Designing a minibinder against a Panacea domain protein

The target is the antitoxin SocA-like Panacea domain-containing protein from Moraxellaceae.

Target sequence: MKLELIIIYFCKYYPYTNELSNSRLTKLVYLADWFSCLLKGKQMSEILWLFNHYGPYVNDVLEEVNKSNYLDVEMDFNFYGSPKYVIKLINENNIFSEEVISQDDKRILDFVISKTKTMHYNSFIDYVYSTYPVSSSQRYNNLNLIDLAQEYKSNSSYI

Starting binder sequence: MSKSEEEKLRKIAKKIAKRLREYKKKVGNDPKGNKRYLNYRSSAIEEAVILLGGDDDLYATLRSFVLSQ

Nothing here was measured in a binding experiment; every structure and every outcome is a computed prediction.

What happens when the binder takes the mutation R36E, in its second helix? Predicted affinity is lower. Arg36 only grazes the target's Asp126, and Glu36 makes no lasting contact. Elsewhere, binder Tyr40 leaves target Ser130, and binder Gly54 loses its backbone hydrogen bond to target Arg107. Placing a negative charge near an aspartate may be the cause. The starting design remains the incumbent, the best design so far.

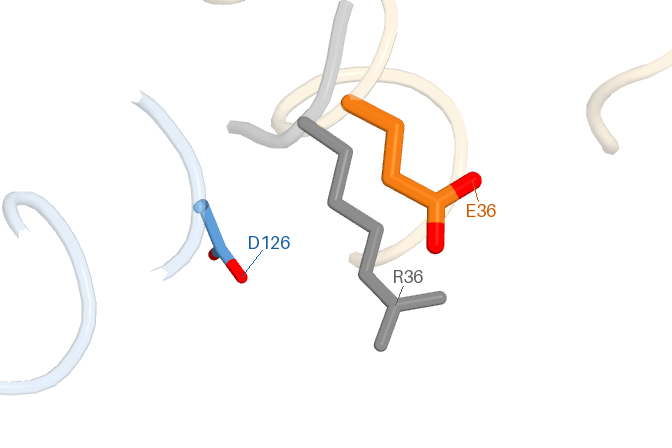
R36E beside target Asp126, with the old side chain in gray, the new one in orange and the target in blue. These views use one predicted model apiece and draw its polar contacts as dashes; the text follows the consensus of the predictions, so the two can differ.

How do R19Y in the first helix and L51A in the second fare together? The pair gives a far poorer predicted binder, which the model cannot place reliably on the target. In the incumbent, Arg19 hydrogen-bonds to the backbone of target Ser157 and rests against Tyr158, while Leu51 lies against the target's Tyr152, Lys153 and Ile159. Both mutations alter the hold on the target's C-terminal end, and this round cannot divide the blame.

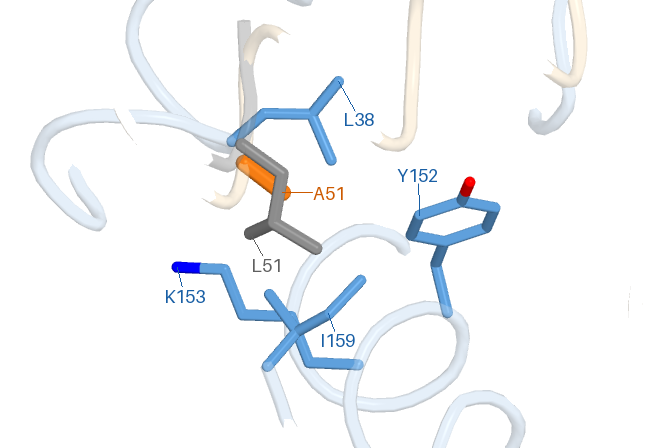
L51A with target Leu38, Tyr152, Lys153 and Ile159.

What does K15H do in the first helix? Predicted affinity falls sharply, and the binding position becomes uncertain. Lys15 lies along the target's Ser156, Ser157 and Ile159, hydrogen-bonding to the backbone of Ser156 and Ile159. A long, flexible side chain with a positive tip suits exposed backbone oxygens, and the shorter, mostly neutral histidine probably cannot reach them in the same way.

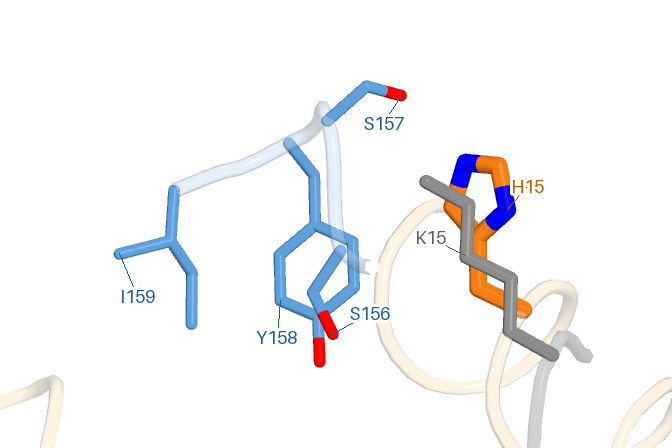
K15H with target Ser156, Ser157, Tyr158 and Ile159.

And I50Y, toward the end of the second helix? This is a much poorer predicted binder, with no dependable placement on the target. Ile50 sits in a hydrophobic patch made by the target's Phe35, Leu38 and Phe111. Tyrosine brings a large, rigid ring and a polar hydroxyl, and the patch likely lacks room for them.

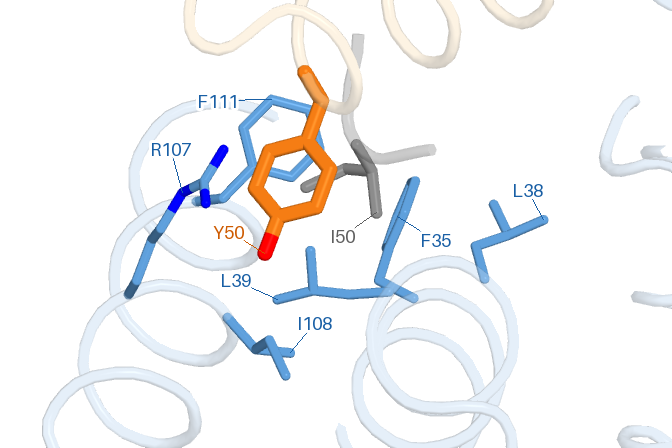
I50Y among target Phe35, Leu38, Leu39, Arg107, Ile108 and Phe111.

How does the design respond to G53Q, in the loop after that helix? Its predicted affinity is lower. The backbone of Gly53 hydrogen-bonds to target Arg107, whereas Gln53 touches target Leu39 instead, and binder Glu47 loses contact with target Thr131. Glycine allows backbone angles that other residues find costly, so it may be what lets this loop turn toward the arginine.

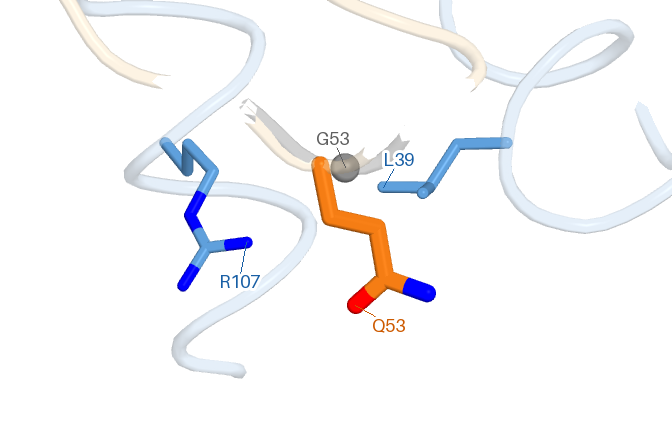
G53Q with target Leu39 and Arg107.

What comes of pairing R19M with S43T, in the second helix? The result is a poorer predicted binder. Met19 keeps neither the arginine's hydrogen bond to target Ser157 nor its contact with Tyr158, and nearby binder Lys15 lets go of target Ser156 and Ser157. Ser43 lies against the target's Tyr127 and Ser130, while Thr43 meets Ser130 and Thr131. A weaker hold on the target's tail is a plausible explanation, but the threonine could also contribute.

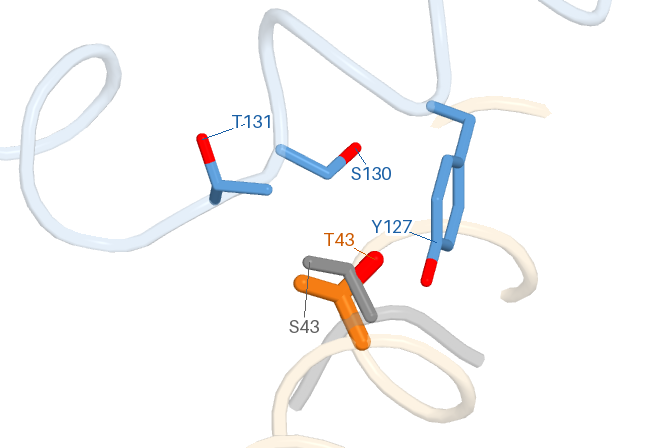
S43T with target Tyr127, Ser130 and Thr131.

Where does A48L, also in the second helix, leave the design? Predicted affinity is lower. Ala48 just brushes target Tyr152, and leucine adds only glancing contact with Tyr158 and Ile159. Meanwhile, binder Arg19 loses its hydrogen bond to target Ser157. The extra bulk seems to disturb the tail without gaining a real grip on it.

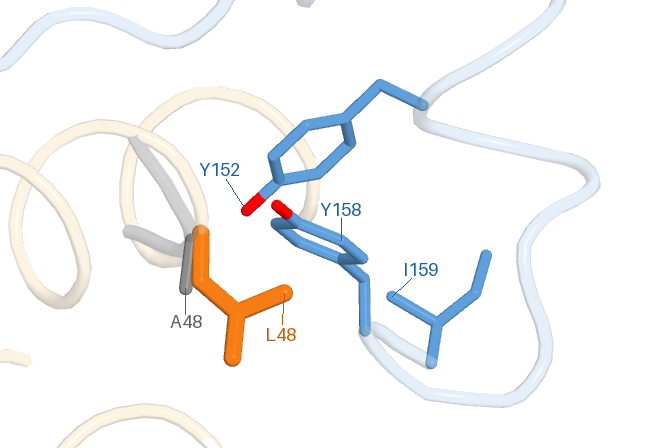
A48L with target Tyr152, Tyr158 and Ile159.

What is the effect of N39A, earlier in the same helix? It makes a far better predicted binder and becomes the incumbent. Ala39 touches target Asp126, just as Asn39 does. Binder Ser42 now meets target Tyr127, while binder Lys35 loses some contact with target Ser123. These modest shifts do not explain so large a gain. Alanine favors helices much more than asparagine does, so it may steady this segment and let it sit closer.

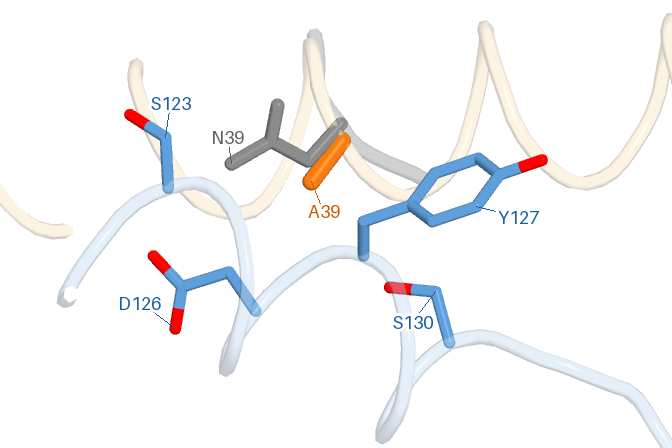
N39A with target Ser123, Asp126, Tyr127 and Ser130.

What about L38E, at the neighboring binder position? Predicted affinity is essentially unchanged. Neither the leucine nor the glutamate makes consistent contact with the target, which probably explains why such different side chains do equally well. The incumbent keeps its leucine.

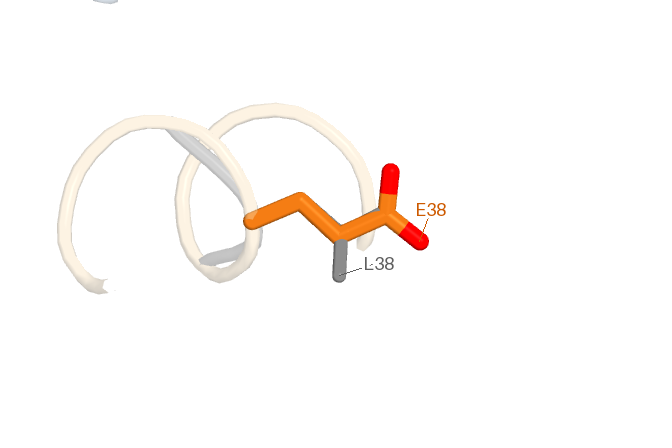
L38E on the binder, with no target residue close enough to be drawn.

How does E47D, in the second helix, compare with the incumbent? Predicted affinity is higher, and the mutation is carried forward with N39A. Asp47 keeps the glutamate's hydrogen bond to target Trp34 and its contacts with Leu38 and Tyr152, but gives up Thr131 and the bond to the Tyr132 backbone.

The changes spread along the binder. Asp56 gains a hydrogen bond to target Ser114, Leu51 reaches target Leu38, and Arg19 switches its hydrogen bond from target Ser157 to Tyr152. Binder Tyr40 and Ser42 lose contact with target Ser130 and Tyr127, respectively. The shorter acid may let the helix settle differently, a benefit that could depend on the residues around it.

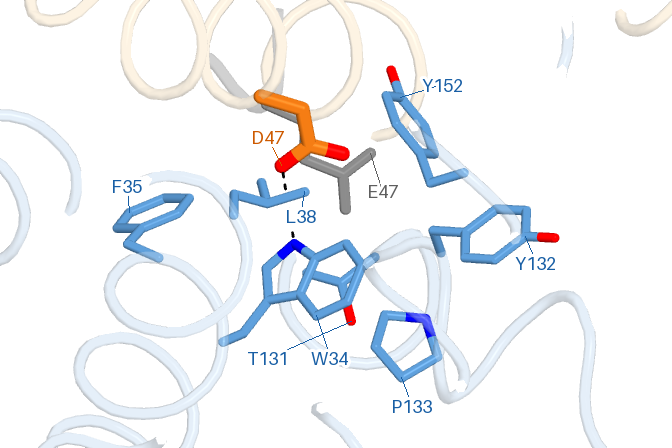
E47D with target Trp34, Phe35, Leu38, Thr131, Tyr132, Pro133 and Tyr152.

What follows from E46I in the second helix together with D56T in the third? Predicted affinity is far lower. Glu46 lies against the target's Phe111, Lys115 and Tyr127 and hydrogen-bonds to Tyr127. Ile46 trades Phe111 for Phe35 and cannot make that bond. Thr56 touches target Phe111 but lacks the aspartate's hydrogen bond to Ser114 and salt bridge with Lys115. The first helix also shifts along the target's tail. Losing polar partners at both positions may be the cost, though neither mutation is tested alone.

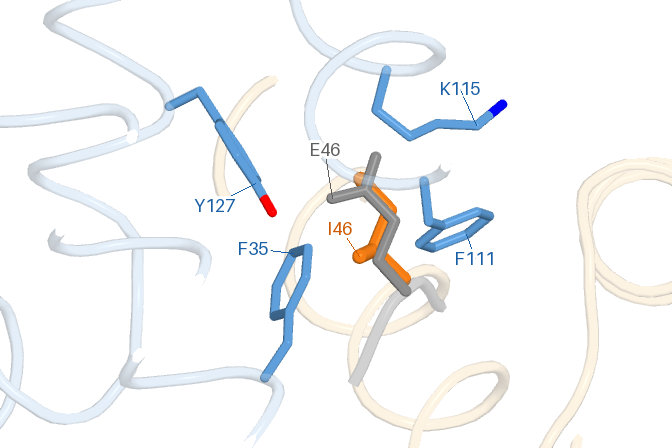
E46I with target Phe35, Phe111, Lys115 and Tyr127.

What does the model make of I50W? It is a far poorer predicted binder, and no trustworthy arrangement of the complex emerges. In the incumbent, Ile50 nestles against the target's Phe35, Leu39 and Phe111. Tryptophan now fails as tyrosine did, which suggests that this patch wants a compact hydrophobic side chain and cannot accept a large ring.

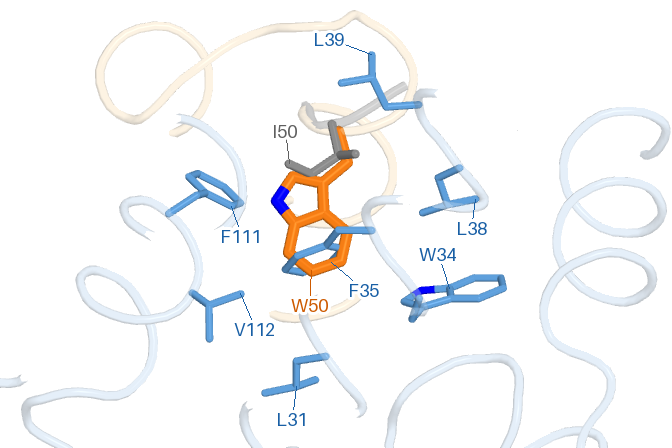
I50W laid onto the earlier design's pose, among target Leu31, Trp34, Phe35, Leu38, Leu39, Phe111 and Val112.

How does D56L do by itself? Predicted affinity stays about level, so the incumbent retains Asp56. Leucine gives up the hydrogen bond to target Ser114 and the salt bridge with Lys115, and leans on Phe111 and Ser114 instead, while binder Tyr59 loses contact with Phe111. Hydrophobic contact may offset the lost polar bonds. The salt bridge appears dispensable here, so its loss alone is unlikely to explain the drop with E46I and D56T.

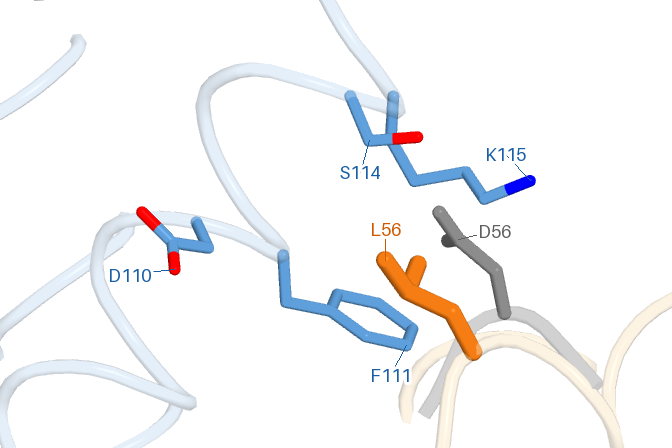
D56L with target Asp110, Phe111, Ser114 and Lys115.

What does A44M bring to the second helix? There is no real change in predicted affinity, and the incumbent stands. Ala44 skims target Tyr152, and methionine merely skims Tyr158 as well. Binder Ile12 gains contact with target Tyr158 and Ile159, and binder Lys15 moves against Tyr158 but loses its hydrogen bonds to the tail's backbone. The gains and losses appear to cancel.

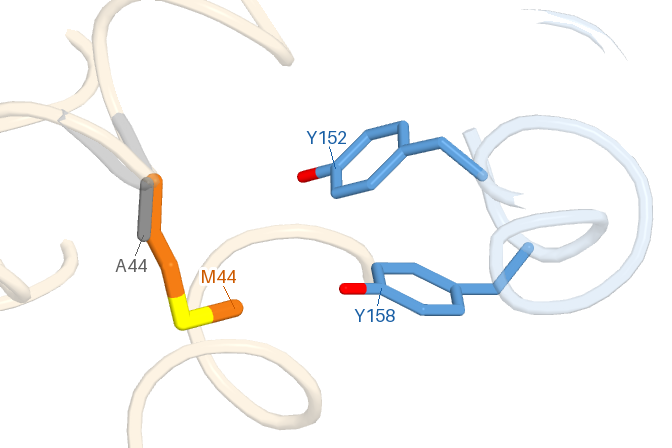
A44M with target Tyr152 and Tyr158.

What happens when E46S and L51A are made together? They give a better predicted binder, and both join the incumbent. Ser46 keeps the hydrogen bond to target Tyr127 and the contact with Phe111, leaving Lys115 and meeting Phe35. Ala51 holds on to target Tyr152 but gives up Leu38, Lys153 and Ile159.

Binder Tyr40 and Ser42 return to target Ser130 and Tyr127, and binder Arg19 switches back from target Tyr152 to Ser157, although binder Lys15 loses some contact with target Ile159. Smaller side chains may let the helix lie closer, but neither mutation can take the credit alone. L51A was also part of the poor result with R19Y, so its effect has to be read in context.

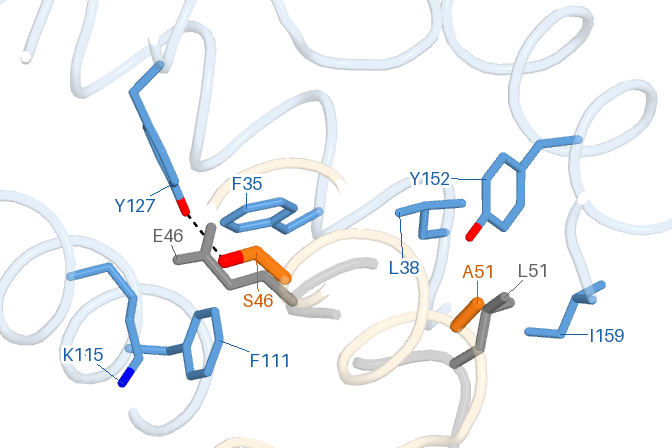
E46S and L51A with target Phe35, Leu38, Phe111, Lys115, Tyr127, Tyr152 and Ile159.

And what of A44E combined with D47E, which restores the original glutamate? Predicted affinity is much the same, and neither is kept. Glu44 only brushes the target's Ser130, Tyr152 and Tyr158. Glu47 keeps the hydrogen bonds to target Trp34 and the Tyr132 backbone, both of which Asp47 makes in this incumbent, and adds contact with Thr131. Against that, binder Ser46, Ala51 and Leu52 lose touch with target Phe35, Tyr152 and Ile159, respectively. Either acid seems workable at position 47 here, though Glu44 could mask a difference.

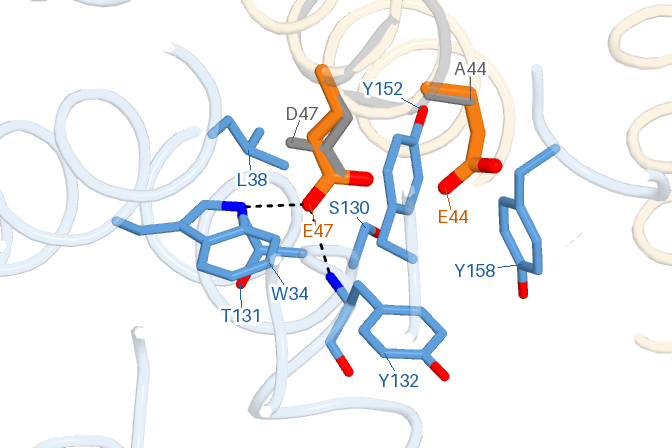
D47E and A44E with target Trp34, Leu38, Ser130, Thr131, Tyr132, Tyr152 and Tyr158.

The best design overall carries N39A, E46S, E47D and L51A. It is a far better predicted binder than the starting design, and its interface is modelled with confidence.

Final binder sequence: MSKSEEEKLRKIAKKIAKRLREYKKKVGNDPKGNKRYLAYRSSAISDAVIALGGDDDLYATLRSFVLSQ

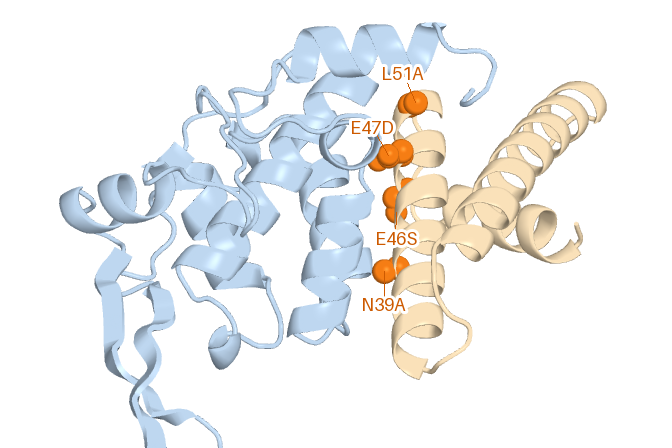
The final complex, with the target in pale blue, the binder in pale orange and the side chains that differ from the start as orange spheres.

So what does this target want from a binder? The predictions favor a second helix that carries most of the interface with fairly small side chains. Ile50 supplies a compact hydrophobic group for the target's Phe35, Leu38 and Phe111. An acid at binder position 47 hydrogen-bonds to target Trp34, with aspartate preferred when compared directly. Alanine at position 39 suits the surface by target Asp126. Binder Ser43 and Ser46 offer small polar groups to the region around target Tyr127, with Ser46 favored in combination with Ala51.

On either side of that helix, the predictions favor the long, positive Lys15 and Arg19 for the backbone of the target's tail, and Gly53 in the binder's loop. Binder positions 38, 44 and 56 look more forgiving. The changes to avoid are large aromatic rings at position 50, histidine at 15, leucine at 48, glutamine at 53 and glutamate at 36. Replacing Arg19, or putting isoleucine at 46, also looks risky, though those mutations were only tried in pairs.